Fitting a two-helix minibinder to a bacterial DUF302 protein

A tyrosine on one of the target's strands gave this site its character, offering an aromatic ring among aliphatic side chains and arginines. The target was a bacterial DUF302 domain-containing protein, and its partner was a minibinder of 70 residues. All structures and outcomes here were computed, so they remain plausible predictions that no experiment has checked.

Target sequence: MSQFVFSVPAKGDFETTVAQVTAALKVEGFGVLTTIDVAATLKAKLGIEGRPYVILGACNPHYAHQALEADPDIGALLPCNVVVRTEADGSVSVVFMDPAAVLGMVDRPQITALGIEVRDKLQRVADAVRG

Starting binder: SPAESERRVRAAVAVKLKFLADAFEHFDNDVKGGLSEEQKKGFREWAQEQLDEEQAAAERAFEAARKARQ

Folding the sequences together gives this model.
Amino acid sequence: MSQFVFSVPAKGDFETTVAQVTAALKVEGFGVLTTIDVAATLKAKLGIEGRPYVILGACNPHYAHQALEADPDIGALLPCNVVVRTEADGSVSVVFMDPAAVLGMVDRPQITALGIEVRDKLQRVADAVRG
Amino acid sequence: SPAESERRVRAAVAVKLKFLADAFEHFDNDVKGGLSEEQKKGFREWAQEQLDEEQAAAERAFEAARKARQ
């Protein structure tokens, strides 16, 4: 359960890291389709004054298309979520959905192989932004 | 198969739940003394909305895939 994600410490501050993650994702063929500013949402709804926390919904359309051809029901596991958040000590963390772990739950060799390929791409994103 | 579809929905829900739990810990640890009971209730309601949206999206994806095969 807690192993559906992997994380790295970022080298930059929160806003720089969001920009760097977005750019690195683009290099690997991912677009950011959705953004949920959780800190802003919870402040507006609940008055919580929290540290920055954003969820990016990333999608690589070529891999999404291949996954949907192999398993038309796979859409529930797409896109790949990426969190950027500021920790209590002021450092910034990037947390990725681990597609090898998540898609590995689908008992289909083609989907398992795609999960591994996408995981390798996300590792390159993590390496590009890590401290 | 129905068993495979259920596994995909469970996986999607489990991943979403992991992200929501991490968000809760982030904010509960940030506020001195933790979140108030009212704030925890509001967070749980917001989180339930996110899970409901995830489930609805999964059901729409399955329905769309089913129609495409007909």

That tyrosine, Y53, met A23, H26 and F27 on the binder's first helix. The second helix reached from target L42 and K45 across to D73 and A76. A script chose the binder mutations, and each design was compared with the best so far, called the reference.

1. Carrying A to F at position 11 and F to D at position 27, the binder was predicted to interact far more weakly than the starting reference, and could not be reliably placed. A11 had rested on target M105, while F27 had nestled among target V38, A39, L42, I48, G50 and Y53. A carboxylate probably suited that greasy patch poorly, though the bulk added at position 11 may also have hurt.

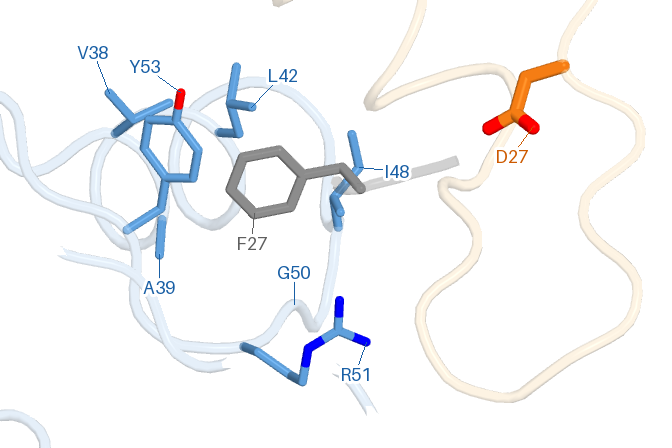
F to D at position 27, overlaid on the earlier pose, with the old side chain gray, the new one orange, and target residues including V38, L42, I48 and Y53 blue. Here and below, any dashes link polar atoms that lie close in one sampled model; the text counts only contacts that most of the models share.

2. F to L at position 62 with A to L at position 68 had essentially no effect on predicted binding. On the second helix, L62 leaned on target D73 as the phenylalanine had, suggesting that the ring was dispensable. Neither residue at position 68 kept in contact with the target. The reference stayed.

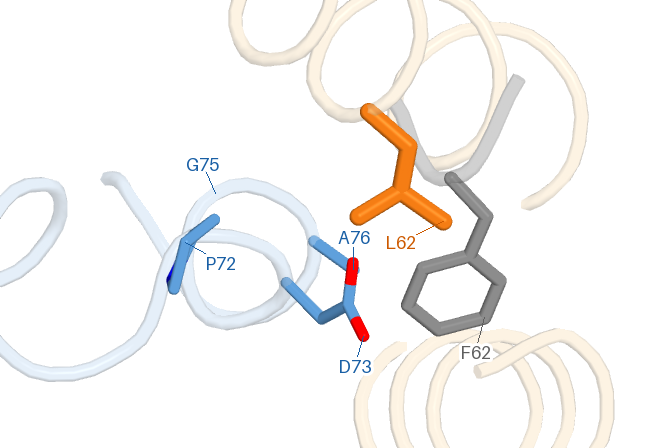
F to L at position 62, beside target P72, D73, G75 and A76.

3. L to A at position 35 with F to L at position 62 made the design bind far better in the model. Shortening loop residue 35 removed its contact with target I48, while L62 touched target A76 as well as D73. The pose shifted: binder R8 traded its salt bridge with target D71 for one with D107 and escaped the like charge of target R108, and binder S5 gained a hydrogen bond to D71. Given design 2, the loop mutation may have allowed this resettling, but it was not tested alone. Both mutations were carried forward in the new reference.

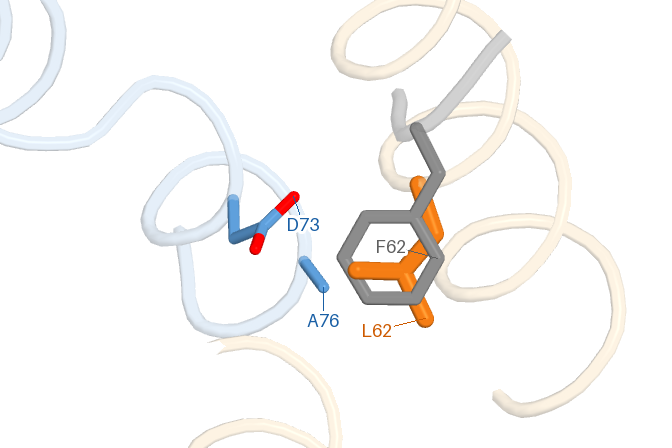
F to L at position 62, with target D73 and A76.

4. The binder with A to E at position 56 and A to L at position 68 was expected to bind about as avidly as the reference. Position 56, on the second helix, had no lasting target contact before or after, and L68 only grazed target P72. Both seemed too peripheral to matter much, and neither was kept.

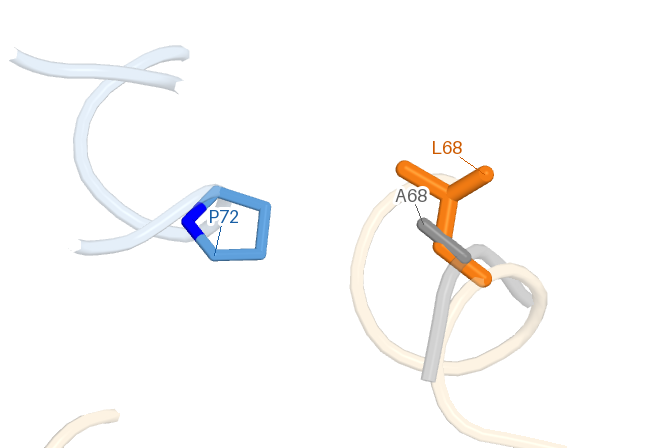
A to L at position 68, near target P72.

5. With K to A at position 18 and A to S at position 61, the modelled interaction was far weaker than the reference's, and no dependable pose emerged. K18 had lain against target M1, and A61 against target G75 and A76. Losing the lysine's long chain or pushing a hydroxyl into a close nonpolar contact could each have been responsible.

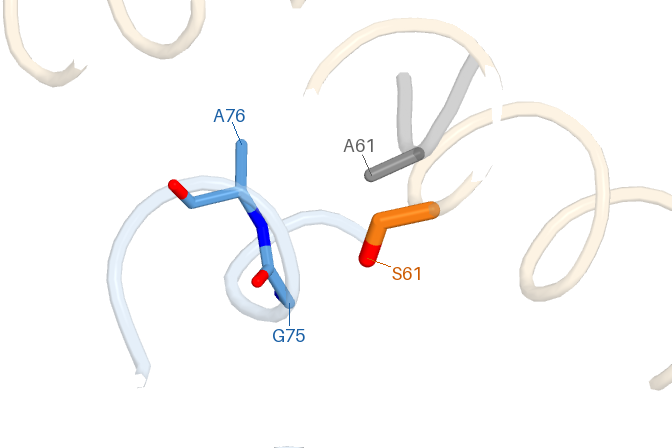
A to S at position 61, beside target G75 and A76.

6. A to K at position 57 with A to L at position 68 was roughly neutral for computed binding. Like the alanine before it, K57 on the second helix found no steady partner on the target, and L68 again just brushed target P72. The reference was unchanged.

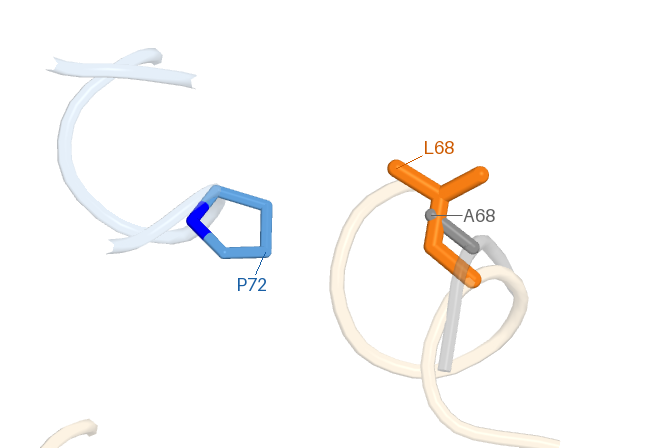
A to L at position 68, shown with target P72.

7. V to M at position 15 with G to F at position 42 made predicted binding far worse. On the first helix, M15 kept the valine's contacts with target F4 and M105. On the second, F42 pressed against target L46, which the glycine had hardly reached. These contacts did not explain the loss.

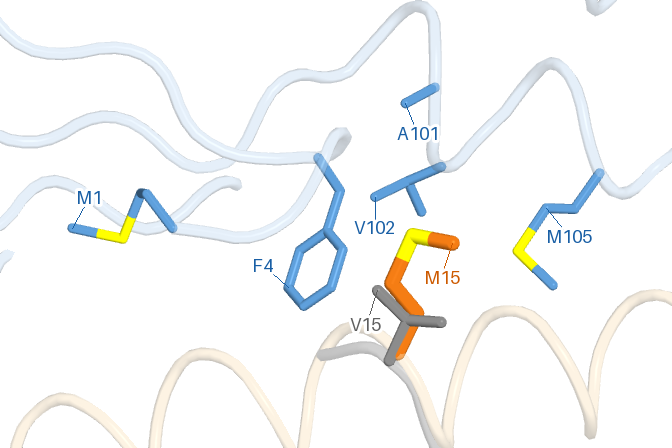
V to M at position 15, among target M1, F4, A101, V102 and M105.

8. The binder with R to Y at position 8 and A to W at position 11 was expected to bind far less avidly than the reference, and its placement became uncertain. R8 had touched target V106 and paired with D107, a salt bridge that tyrosine could not make. A11 had only skimmed target M105, but there may have been too little room for tryptophan.

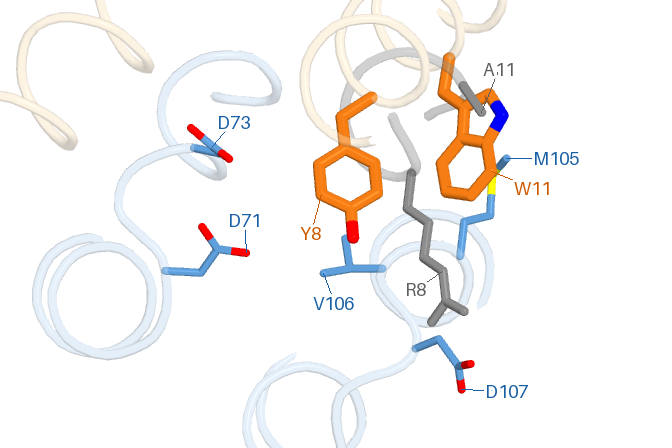
R to Y at position 8 and A to W at position 11, overlaid on the earlier pose near target M105, V106 and D107.

9. Carrying H to Y at position 26 and A to V at position 58, the binder roughly matched the reference in predicted strength. Y26 kept the histidine's contact with target R85, lost Y53 and gained a hydrogen bond to E87. V58 touched target A76 more lightly than alanine had. Elsewhere, binder D30 and A61 lost their packing with target R51 and G75, respectively. Gains and losses may have cancelled, and neither mutation was kept.

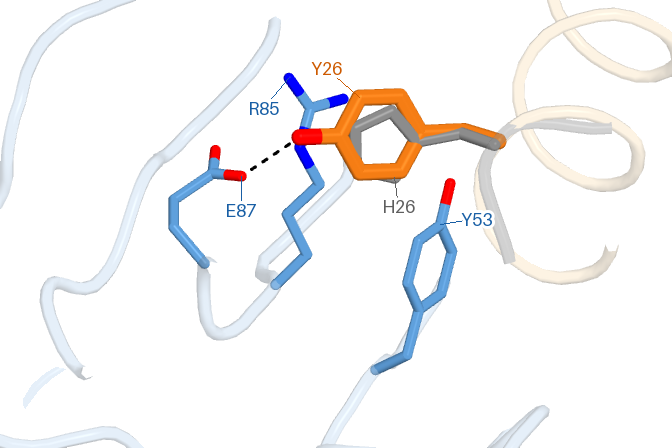
H to Y at position 26, with target Y53, R85 and E87.

10. V to S at position 31 with R to P at position 69 was strongly unfavorable for predicted binding, leaving no trustworthy pose. V31 had covered target I48, and R69 had formed a salt bridge with target D73. Serine offered less nonpolar surface, while proline removed the charge and may have disturbed the end of the second helix.

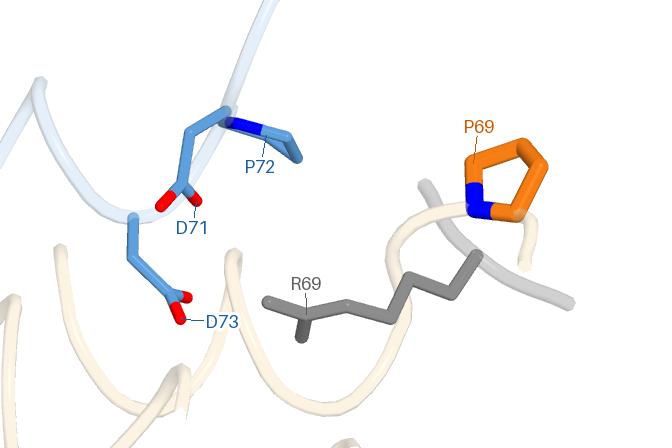
R to P at position 69, overlaid on the earlier pose beside target D71, P72 and D73.

11. A to P at position 11 with V to P at position 15 made the design bind far worse in the model, which could not settle on an arrangement. V15 had sat against target F4 and M105, with A11 at the edge of M105. Proline cannot donate a backbone hydrogen bond, so two of them a turn apart probably disrupted the first helix.

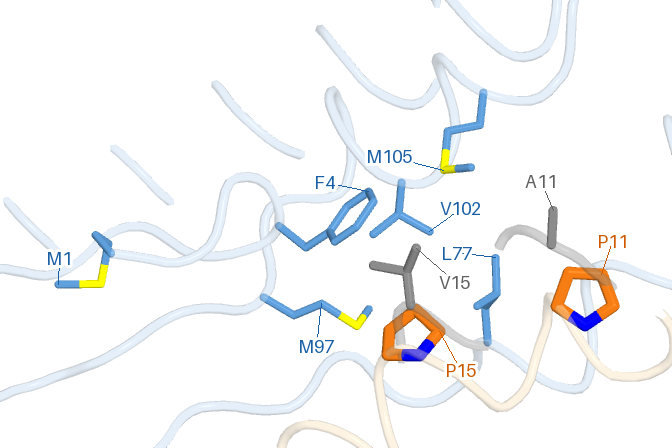
A to P at position 11 and V to P at position 15, near target F4, M97, V102 and M105.

12. The binder with K to T at position 16 and Q to K at position 39 was expected to bind far less avidly than the reference, and lacked a reliable pose. K16 had hydrogen-bonded to the target backbone at L77, L78 and P79, and Q39 had done so at L46 and G47. Threonine was probably too short to replace the lysine, and lysine may not have reproduced glutamine's bonding geometry.

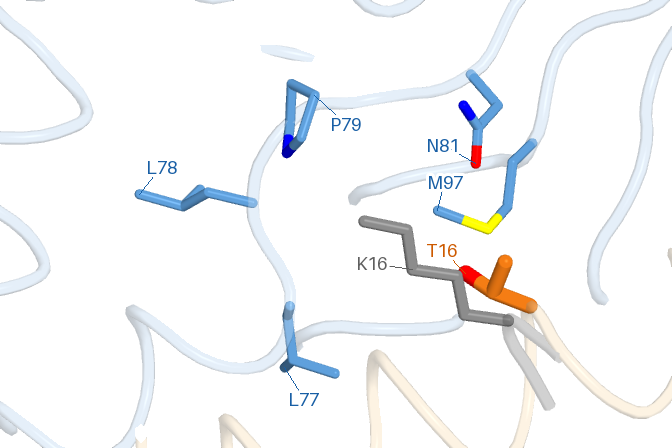
K to T at position 16, overlaid on the earlier pose with target L77, L78, P79 and M97.

13. With F to L at position 27 and L to D at position 62, the computed interaction was far weaker than the reference's, and the binder's position was unresolved. Leucine may have underfilled the space F27 had occupied among target V38, L42 and Y53. Aspartate put a negative charge where L62 had touched target D73 and A76, inviting repulsion from D73. Either could have accounted for the drop.

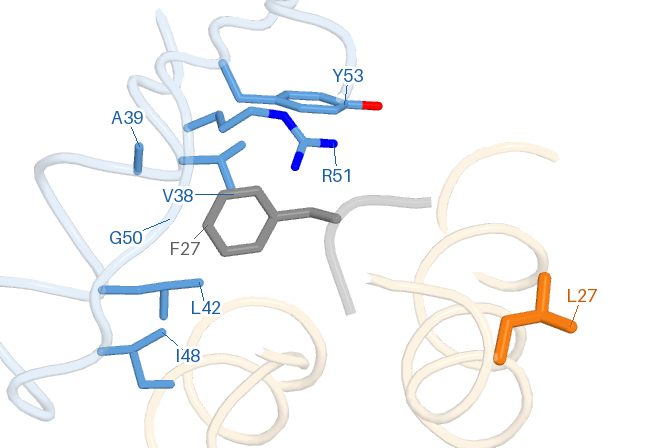
F to L at position 27, overlaid on the earlier pose among target V38, A39, L42 and Y53.

14. S to A at position 5 with K to H at position 16 was unfavorable for predicted binding. A5 lost the serine's hydrogen bond to target D71. H16 still lay against target L77 and M97 and bonded to the L77 backbone, but no longer to L78 or P79. Lysine's flexible, charged tip likely suited those backbone carbonyls better, although the two losses could not be separated.

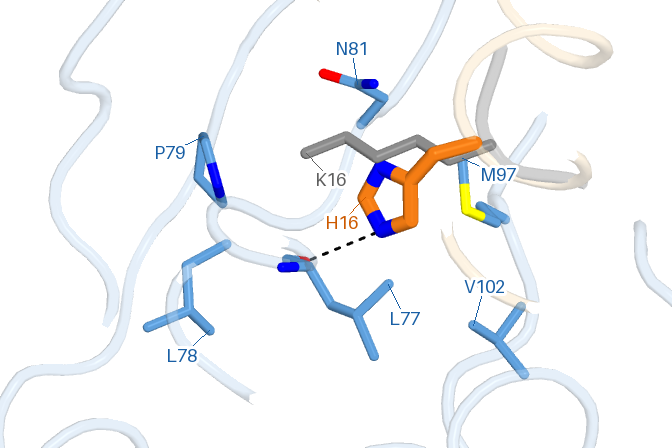
K to H at position 16, with target L77, L78, P79 and M97.

15. A to G at position 12 with Q to M at position 39 made modelled binding far worse, with no convincing pose. Glycine removed the methyl group that had met target L77 and M105, and may have loosened the first helix. Methionine resembled glutamine in size but could not supply its hydrogen bonds to the target backbone at L46 and G47.

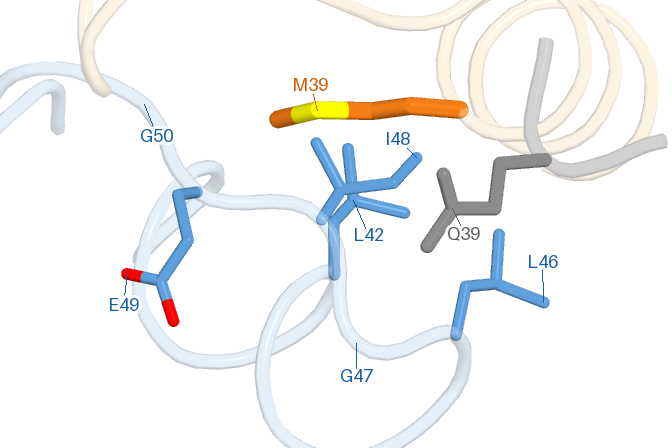
Q to M at position 39, overlaid on the earlier pose beside target L46, G47 and I48.

16. The binder with D to Y at position 28 and A to L at position 68 was expected to bind more avidly than the reference. Position 28, on the first helix, had no persistent target contact as either residue. L68 brushed target P72, and binder F43 gained a contact with target I48. Because L68 had appeared in three neutral designs, Y28 was the likelier contributor, perhaps indirectly, but the contacts did not show how. Both mutations entered the new reference.

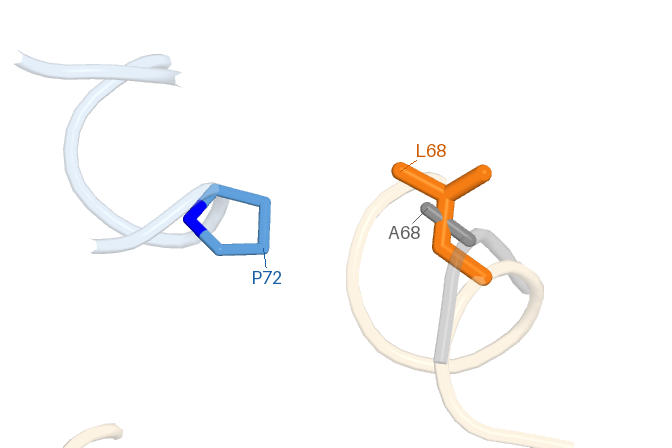
A to L at position 68, next to target P72.

17. Carrying L to I at position 20 and Q to F at position 39, the binder formed a weaker predicted interaction than the reference. Residue 20 moved from target I55 to N81, while binder A23 picked up I55. F39 lay against target L46 and I48 without glutamine's hydrogen bonds, and binder F43 lost its contact with I48. The ring apparently did not repay those losses, though I20 may have shared the blame. Neither mutation was kept.

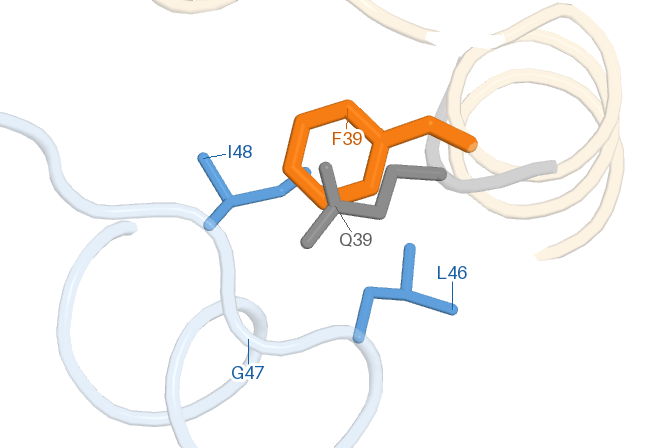
Q to F at position 39, with target L46, G47 and I48.

The best overall was design 16, predicted to bind far better than the start. It combined D to Y at position 28, L to A at position 35, F to L at position 62 and A to L at position 68.

Final binder: SPAESERRVRAAVAVKLKFLADAFEHFYNDVKGGASEEQKKGFREWAQEQLDEEQAAAERALEAARKLRQ

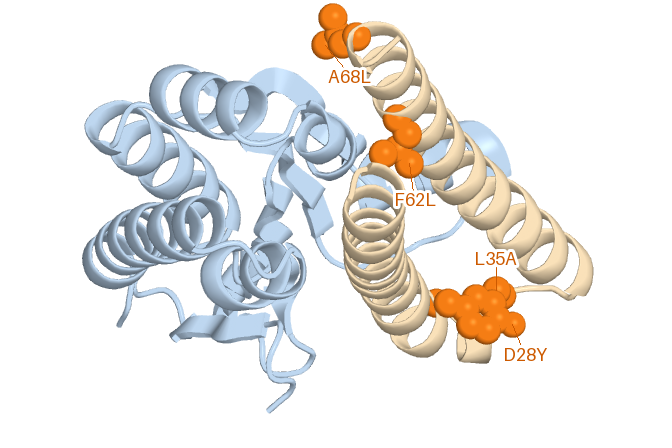
The whole final complex, with the target pale blue, the binder pale orange, and side chains that differ from the start as orange spheres.

For this target, the predictions favored a largely nonpolar face along the binder's first helix: aromatic F27 against target V38, L42 and Y53, F19 on the target's strands, and compact A12 and V15 beside target M105. On the second helix, F43 and W46 covered target L42, while small A61 and uncharged L62 fitted against target A76. F19, F43 and W46 were never mutated, so their roles rested on contacts alone.

Around that face, the favored designs placed hydrogen-bond donors at the target's backbone, using a long lysine at position 16 and a glutamine at 39. Binder S5, R8 and R69 met the target's acidic D71, D107 and D73. Since mutations came in pairs, individual lessons remained inferences, but the predictions argued against acids at 27 or 62, prolines in the helices, large rings at 11, and replacing K16 or Q39. Both gains left those two anchors and F27 in place, and came from changes at the margins of the interface.